The target is the DNA-binding domain, of the LytTR type, of a protein from Lactobacillus; domains of this family typically help bacteria control their genes. The binder is an antibody Fv, made of a heavy chain (HC) and a light chain (LC). Everything said here about structure and binding comes from computer models, not from experiments, and whether any of these designs binds in reality is unknown.

Target sequence: MQVEFKQDKQLKEDQLIIKAKKLTPEIEAALAFLEEKMAQKITVYQGSDVIILPLTSILFFETSDRHVWAHDREGSYLVKQTLRQLEANLPSDFDRASKSALVNCRQINAVKRSIMGCELGFTASYKKVFVSRRYYQTLISHLHEMR

Starting binder, HC then LC: VH: EVKLHQSGAELVNPGASVKISCKAPGYLARFKAYEWVKQRPGHGLEWIGEIIPSKGKTNYNEKFKDKATFTADTSSNTAYMQLSSLTSDDSAVYYCAKDSLHYWGQGTTVTVSS VL: DIELTQSPSSMYASLGERVTITCKASQDINGYLNWFQQKPGKSPKTLIYHTDSLLDGVPSRFSGSGSGQDYSLIISSLEFEDMGIYYCLQYLSDPETFGGGTKLELK

Co-folded model of the target and the binder:
Amino acid sequence: MQVEFKQDKQLKEDQLIIKAKKLTPEIEAALAFLEEKMAQKITVYQGSDVIILPLTSILFFETSDRHVWAHDREGSYLVKQTLRQLEANLPSDFDRASKSALVNCRQINAVKRSIMGCELGFTASYKKVFVSRRYYQTLISHLHEMR
Amino acid sequence: EVKLHQSGAELVNPGASVKISCKAPGYLARFKAYEWVKQRPGHGLEWIGEIIPSKGKTNYNEKFKDKATFTADTSSNTAYMQLSSLTSDDSAVYYCAKDSLHYWGQGTTVTVSS
Amino acid sequence: DIELTQSPSSMYASLGERVTITCKASQDINGYLNWFQQKPGKSPKTLIYHTDSLLDGVPSRFSGSGSGQDYSLIISSLEFEDMGIYYCLQYLSDPETFGGGTKLELK
């Protein structure tokens, strides 16, 4: 296996790419190791418990009752950041759906339109997020770029 | 201690403009936003606003929207703040910061001559 | 804008003394309050995030408390290196706003 480093100052985010003829068990193990080492994480709270979650497991963040909640498939967790801070510092995969929601675009699997905006569905989850009219075009453009 | 590197002190005439640079090391590049803070003697600290270069997004404190202009060069991990139409009230130390004000530059002193 | 009122604006204290600095918000900020320390000639340094979370490398003699509109920074036993100006910051709503500062000087 050949290993190469290429600097690209035009990248907005760093990338790790494995090129191979086919996926072998050795390459699967290397991918899992790199994903674990490179995964960004977030500290969340549930009661007195402090929990460290991988960002890839987060479906969305939303404000409710003057708190910010991180949502994964299993539950919801308090975060100490505001949506503005999360938007400013999280990977570009996270984008605004409204003033009260920041969604993980890699986890969206359904978009349902309405007069007032649209509703987002997420992979293997019953959870939904409403997209307001102001944010719709920007978010849809982002989803198309990720395709 | 100091994680971000800012451009040097400026002595300028009233009505002029100045552009302050802020360079982040590579390990801070994952924190996308650059924030700017003003400190005048006797007036404490004021949040000026932020830029998120990867999204082309700026957020200004309304007090500064006609005074400050944010730009950035993603390829060099450098953000800029331009201050225009300088008056004596603009004489201050200006800081850049990242990660919700956790990593700070050393500050840039701007002195507007009277 | 949310206003933060710090008290006192300045104070003298002796080494080993317990010091309390208060920050009162003009409205409920639900714990979205940070504390900073600025030593003479230096950049600000975050001490406490979100009311009471100490940042790594901050001495355990610093603590924070509060809720709603009323917050406090406590130095359990003042040391020489603790002199400087202390600021609170609310980050609940835009713009973020700082308190006026508390200058802490050795008696």

Residues are numbered sequentially along each chain as shown, not by an antibody scheme.

The modelled site centres on a target helix carrying Arg84, Gln85, Glu87, Ala88 and Asn89. Beside it lie a loop with Lys80, Gln81 and Thr82, a stretch with Arg66, His67 and Val68, and a strand with Phe94 and Asp95. Charge is mixed: Arg66, Lys80 and Arg84 are basic, Glu87 and Asp95 acidic, and Ala88 is small and nonpolar. In the starting model, HC lies mostly over the helix and the Asp95 strand, while LC covers Lys80, Thr82, Arg66 and His67 and also reaches Arg84.

Each mutant below is compared with the reference, meaning the best design so far. At first, that is the starting binder.

What happens when LC Asp94, in the third LC loop (CDR-L3), becomes glutamate, D94E? In the reference, Asp94 forms a salt bridge with the target's Arg84.

Prediction: a gain, and this mutant becomes the reference. Glu94 keeps the salt bridge and also rests against Arg84. Nearby, LC Asp28 now pairs with target Arg66. A likely reason is that the same negative charge on a longer side chain suits Arg84 better.

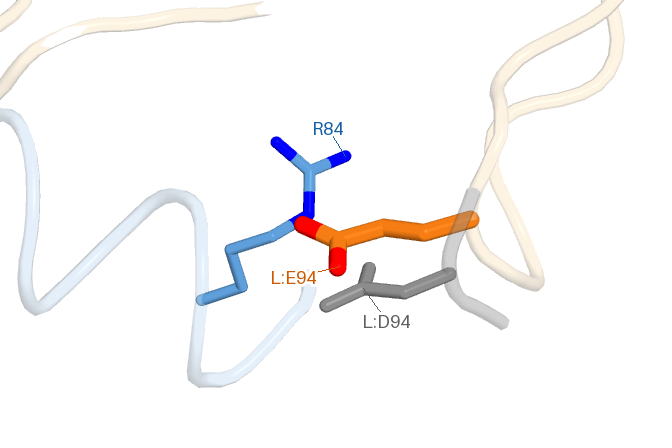
LC D94E beside target Arg84, with the old side chain in gray, the new one in orange and the target's residue in blue. Each close-up shows one of several predicted models, with close polar atoms joined by dashes; the discussion ignores those that don't recur across predictions.

What do two replacements in the first HC loop (CDR-H1), Y27F and A33G, do together? Tyr27 has no lasting contact with the target. Ala33 shares a backbone-to-backbone hydrogen bond with target Ala88 and touches it with its methyl group.

Prediction: the effect is positive, and both replacements join the reference. Phe27 still makes no lasting contact. Gly33 keeps the backbone bond but has no side chain to press on Ala88. Relief of crowding there may help, though the pair cannot be separated.

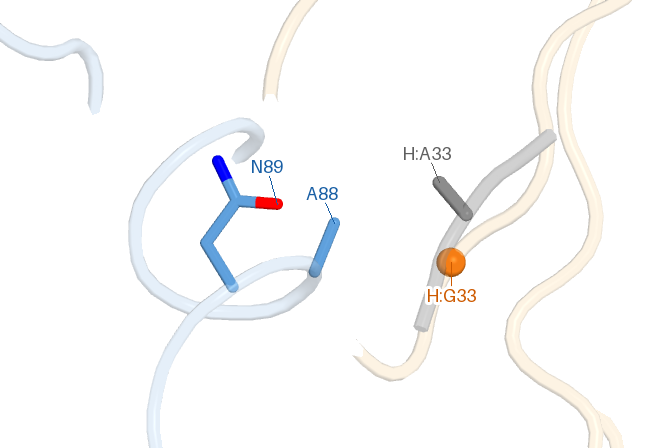
HC A33G beside target Ala88 and Asn89.

Can HC use more aromatic surface? This mutant combines E50W in CDR-H2 with D99Y in CDR-H3. Glu50 forms a salt bridge with target Arg84 and lies against it; Asp99 only grazes target Asn89.

Prediction: another gain, and both replacements are carried forward. Trp50 gives up the salt bridge but still covers Arg84, and Tyr99 now sits firmly against Asn89. LC Glu94 and Glu96 lose some packing on Arg84. Perhaps broad aromatic surface serves better here than one more acid, but the gain belongs to the pair.

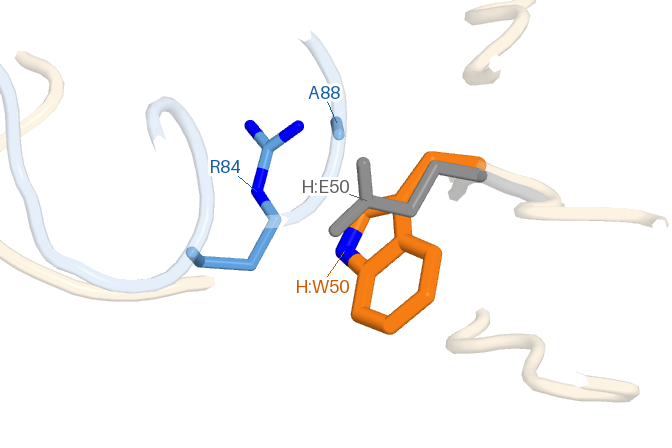
HC E50W beside target Arg84 and Ala88.

How much does the hydroxyl of HC Tyr99 matter? Y99F removes it and leaves the ring. In the reference, Tyr99 packs against target Asn89.

Prediction: a loss, so the reference stands. Phe99 still packs against Asn89, while HC Arg30 loses its contact with target Gln40. The missing hydroxyl is the only chemical difference, so this polar edge probably prefers it, but the listed contacts do not show how.

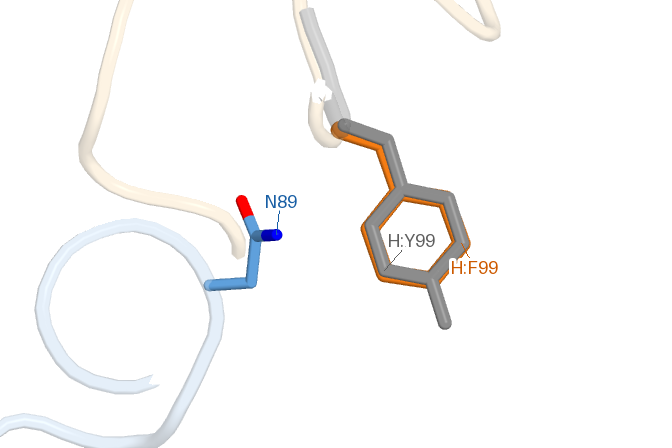
HC Y99F beside target Asn89.

What if two small changes are made on LC, D28E in CDR-L1 and S53G in CDR-L2? Asp28 holds a salt bridge with target Arg66, and Ser53 hydrogen-bonds to target Lys80.

Prediction: the effect is negative, and the reference is kept. Neither Glu28 nor Gly53 has a lasting contact. Two polar links to basic target residues disappear together, which plausibly explains the loss without showing which matters more. Glutamate has the right charge at position 28, yet it does not keep the pairing.

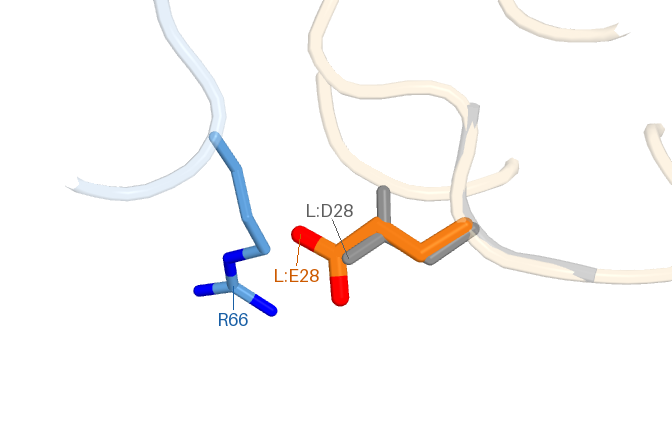
LC D28E beside target Arg66.

Do slight changes of shape pass unnoticed? Here HC I52V, in CDR-H2, is paired with LC S53N. Ile52 packs on target Glu87 and Ala88; Ser53 hydrogen-bonds to Lys80.

Prediction: a large loss. Val52 keeps Ala88 but no longer reaches Glu87, and Asn53 makes only passing contact with Lys80 and Tyr45. HC Arg30, HC Phe31 and LC Asp52 also lose their target contacts. The smaller valine may fill the space less well, but the damage is spread widely and cannot be assigned to either replacement. The reference does not change.

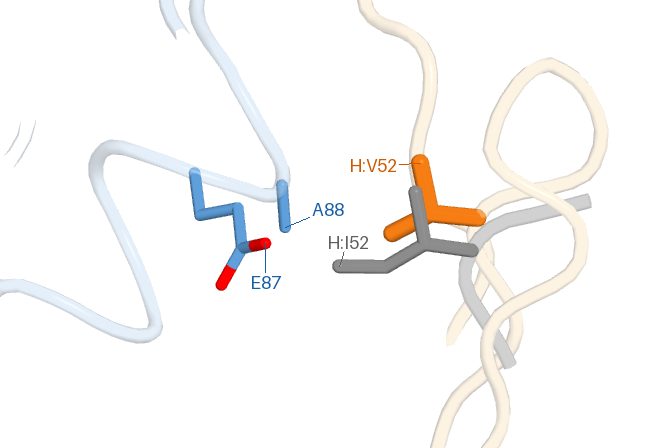
HC I52V beside target Glu87 and Ala88.

What follows when HC Y99F returns, now with LC Y32T in CDR-L1? Tyr99 packs on target Asn89, and Tyr32 packs on target Thr82.

Prediction: the mutant suffers a large loss and is set aside. Phe99 keeps its contact, but Thr32 has none that lasts. LC Tyr49 swaps its hydrogen bond from target Gln85 to Tyr45. Since Y99F alone brings a smaller predicted loss, Y32T probably adds to the harm, most simply because threonine lacks the ring that covers Thr82.

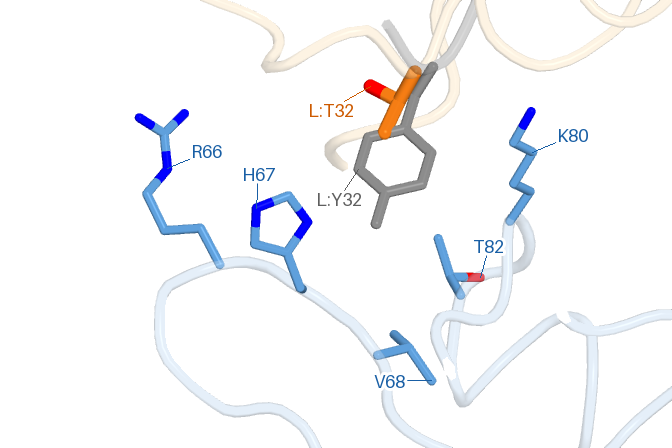
LC Y32T beside target Arg66, His67, Val68, Lys80 and Thr82.

Would HC G33A and HC W50E, which restore the starting residues at both positions, be tolerated now? Gly33 contributes its backbone bond to target Ala88, and Trp50 packs on Arg84.

Prediction: a loss; the reference holds. Ala33 keeps the backbone bond and touches Ala88 again, and Glu50 regains its salt bridge with Arg84. Meanwhile HC Glu35 loses its own salt bridge with Arg84, and HC Phe31 and Lys57 lose packing. The acids may be competing for one arginine, so the regained charge pair buys little.

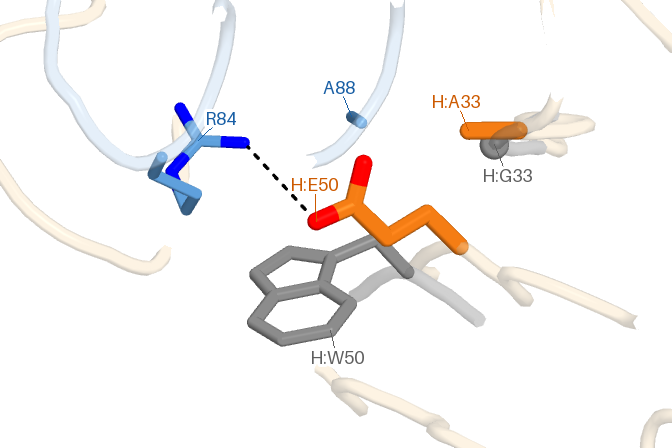
HC G33A and HC W50E beside target Arg84 and Ala88.

Can position 33 of HC hold a large side chain? G33L is tried with S100D in CDR-H3. Gly33 has its backbone bond to target Ala88; Ser100 packs on Gln85 and hydrogen-bonds to Asn89.

Prediction: the effect is strongly negative, and the reference remains. Leu33 packs on Arg84 and Ala88 but loses the backbone bond. Asp100 keeps both contacts of the serine. HC Arg30, Ile52 and Lys55 each lose a contact. Leucine's bulk probably pushes the loop away from Ala88, though a share of the loss could come from S100D.

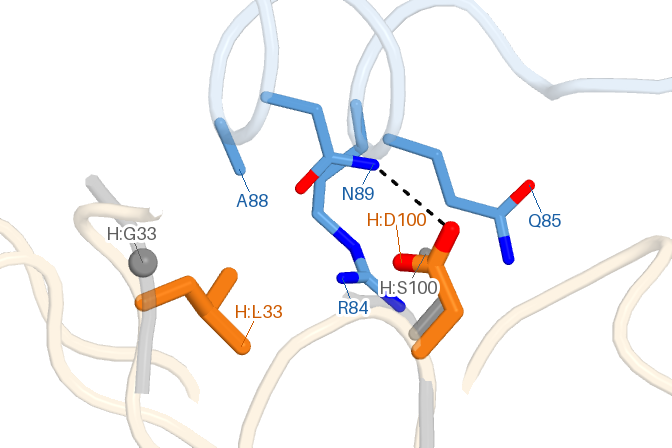
HC G33L and HC S100D beside target Arg84, Gln85, Ala88 and Asn89.

What if two LC side chains change character, Y32L in CDR-L1 and E94Y in CDR-L3? Tyr32 packs on target Thr82, and Glu94 forms a salt bridge with Arg84.

Prediction: a large loss, leaving the reference in place. The model does not settle on a trustworthy arrangement, so no new contacts can be described. Removing the negative charge facing Arg84 is a plausible cause, but Y32L may contribute as much.

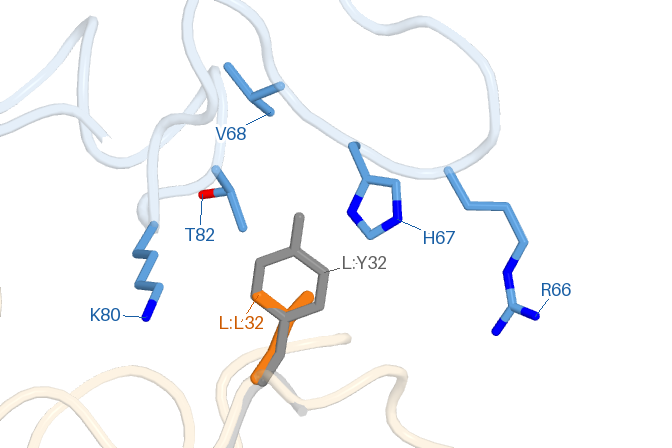
LC Y32L beside target Arg66, His67, Val68, Lys80 and Thr82.

What do HC F31L, in CDR-H1, and LC Y91D, in CDR-L3, do together? Phe31 packs on target Asn89. Tyr91 packs on Thr82 and Gln85 and hydrogen-bonds to the backbone of Lys80.

Prediction: this mutant loses heavily, and the reference stays. Leu31 only brushes Asn89. Asp91 hydrogen-bonds to Gln85 but loses the rest, and HC Glu35 no longer pairs with Arg84. Both replacements remove an aromatic ring from the interface, a likely shared cause that leaves their separate costs unknown.

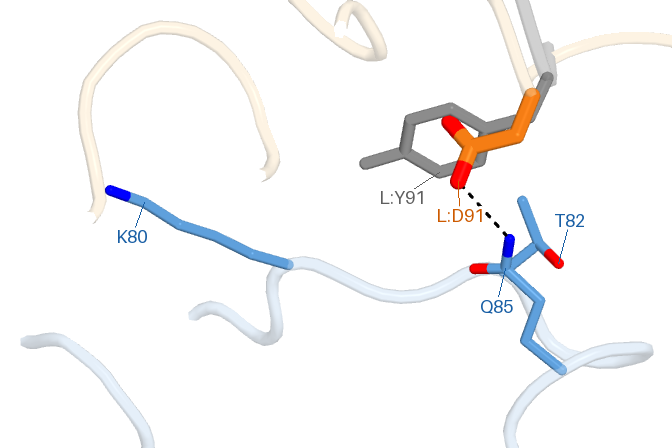
LC Y91D beside target Lys80, Thr82 and Gln85.

Does the starting aspartate work again at LC position 94? E94D is combined with HC G33A. Glu94 forms a salt bridge with target Arg84, and Gly33 has its backbone bond to Ala88.

Prediction: a large loss, with no change to the reference. Asp94 still pairs with Arg84 and packs on it, and Ala33 keeps the backbone bond and adds packing. The local contacts therefore do not explain the result. The visible losses lie elsewhere, at HC Arg30, Phe31 and Glu35.

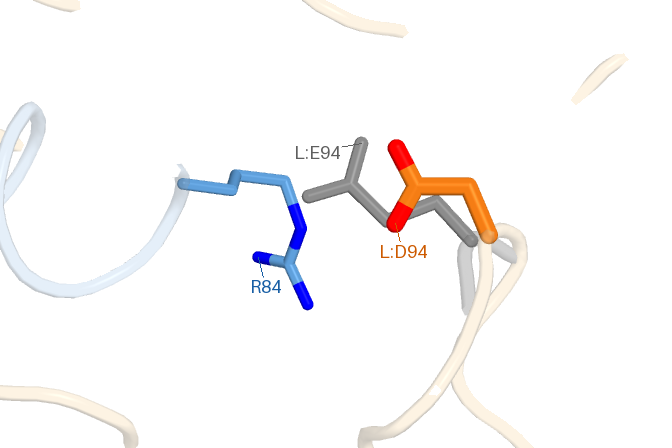
LC E94D beside target Arg84, with the old binder laid onto the new pose.

What if an acid is added on HC and another removed from LC, through HC S100E and LC E94S? Ser100 packs on target Gln85 and hydrogen-bonds to Asn89; Glu94 pairs with Arg84.

Prediction: strongly negative, so the reference is unchanged. No reliable arrangement emerges, and new contacts cannot be read. Serine has no charge to offer Arg84, which may be part of the cause; the effect of S100E cannot be separated.

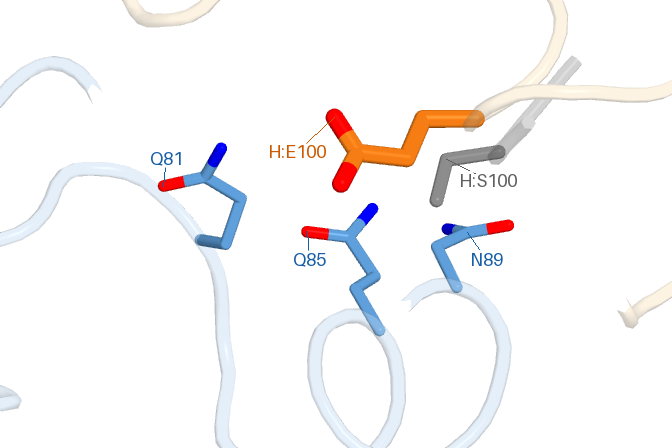
HC S100E beside target Gln81, Gln85 and Asn89.

How does the interface respond to HC E35R, in CDR-H1, with LC Y49A, in the framework? Glu35 forms a salt bridge with target Arg84. Tyr49 packs on Lys80 and hydrogen-bonds to Gln85.

Prediction: a large loss, and the reference survives. Again the modelled pose is too uncertain to interpret. Placing an arginine where an acid had faced Arg84 should bring repulsion, while alanine cannot replace the ring or hydroxyl of Tyr49. Either could dominate.

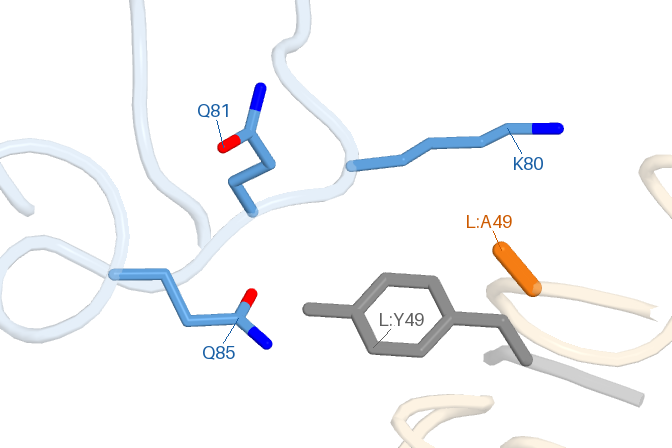
LC Y49A beside target Lys80, Gln81 and Gln85.

Is a small polar residue enough at LC position 28? D28S is tested alone. Asp28 forms a salt bridge with target Arg66.

Prediction: a loss, and the reference is retained. Ser28 makes only slight contact with Arg66, and a new hydrogen bond from LC Tyr32 to the backbone of Val68 does not make up for it. With no other replacement present, the lost charge is the likeliest reason.

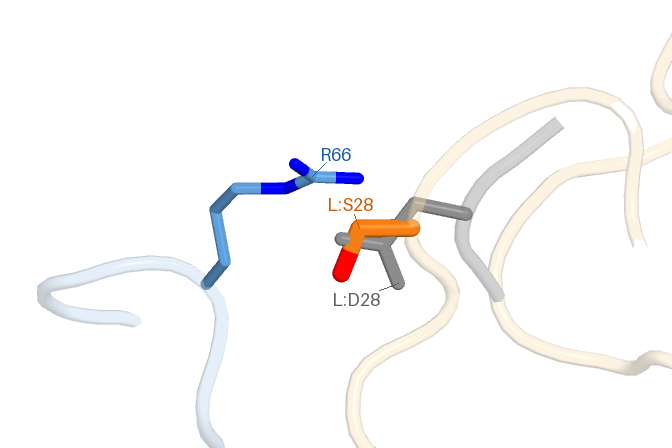
LC D28S beside target Arg66.

Can larger rings serve at HC position 52 and LC position 28? This mutant joins I52H with D28W. Ile52 packs on target Glu87 and Ala88, and Asp28 pairs with Arg66.

Prediction: the loss is large, and the reference is not replaced. His52 still packs on both helix residues, but Trp28 barely meets Arg66. HC Lys55 loses its hydrogen bond to the backbone of Phe94, and HC Lys57 its packing on Glu87. Losing the charge at position 28 probably contributes; the part played by I52H is unclear.

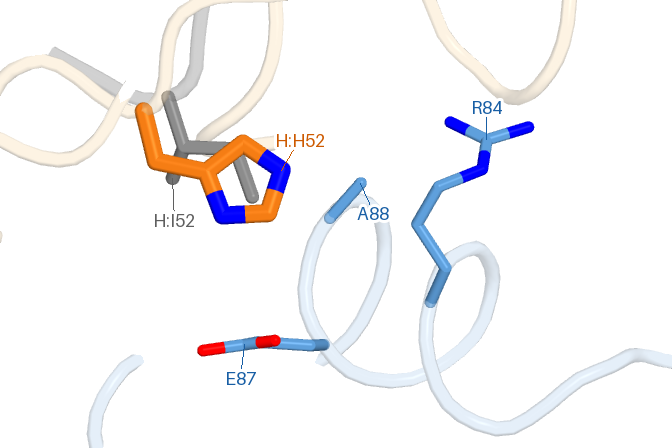
HC I52H beside target Arg84, Glu87 and Ala88.

What does HC F31L do by itself? Phe31 packs on target Asn89.

Prediction: a loss, and the reference keeps its place. Leu31 only skims Ala88 and Asn89, and HC Arg30 loses its contact with Gln40. The flat aromatic ring appears to suit this spot better than a branched aliphatic chain.

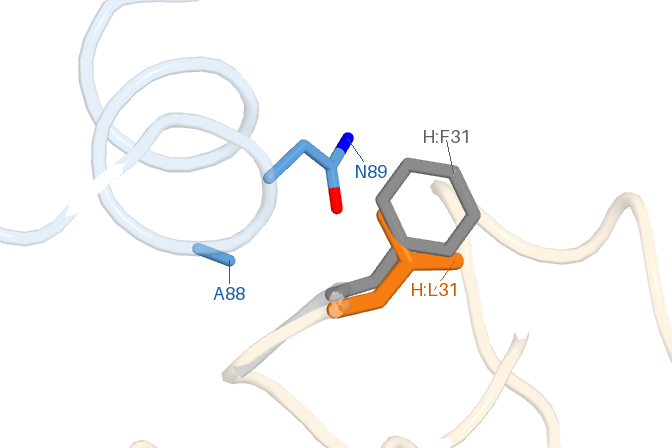
HC F31L beside target Ala88 and Asn89.

The best design overall is therefore the reference carrying LC D94E and HC Y27F, A33G, E50W and D99Y, with a large predicted gain over the starting binder.

Best binder, HC then LC: VH: EVKLHQSGAELVNPGASVKISCKAPGFLARFKGYEWVKQRPGHGLEWIGWIIPSKGKTNYNEKFKDKATFTADTSSNTAYMQLSSLTSDDSAVYYCAKYSLHYWGQGTTVTVSS VL: DIELTQSPSSMYASLGERVTITCKASQDINGYLNWFQQKPGKSPKTLIYHTDSLLDGVPSRFSGSGSGQDYSLIISSLEFEDMGIYYCLQYLSEPETFGGGTKLELK

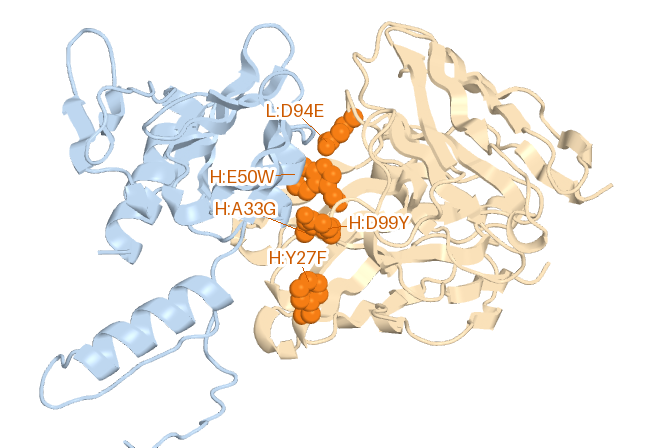
The whole final complex, with the target in pale blue, the binder in pale orange and the side chains that differ from the start as orange spheres.

What, then, do the predictions favor against this target? Around basic Arg84, they favor acids from LC and HC Glu35, with broad aromatic cover from HC Trp50. At LC position 94, glutamate is preferred to aspartate, most clearly at the start, where the change is made alone. Tryptophan's advantage over glutamate at HC position 50 is seen only in paired replacements.

Near Ala88 and Asn89, the predictions favor glycine at HC position 33, where alanine and leucine appear only in losing pairs, and aromatic rings at positions 31 and 99. Phe31 beats leucine and Tyr99 beats phenylalanine in single replacements. Ile52 packs well on Glu87 and Ala88, though its alternatives were never tried alone.

On the LC side, Arg66 wants Asp28: serine alone is worse, and glutamate and tryptophan lose in pairs. Tyr32, Tyr49 and Tyr91 cover Thr82, Lys80 and Gln85, and no replacement tried there helps. Ser53 and Asp52 add polar contacts to Lys80. HC Lys55 and Lys57 answer the acidic Glu87 and Asp95, a role inferred from contacts alone because neither was changed.

What to avoid, on these predictions, is bulk at HC position 33, loss of negative charge facing Arg66 or Arg84, and trimming the aromatic residues. A preserved contact is no guarantee either: several mutants keep theirs and still lose.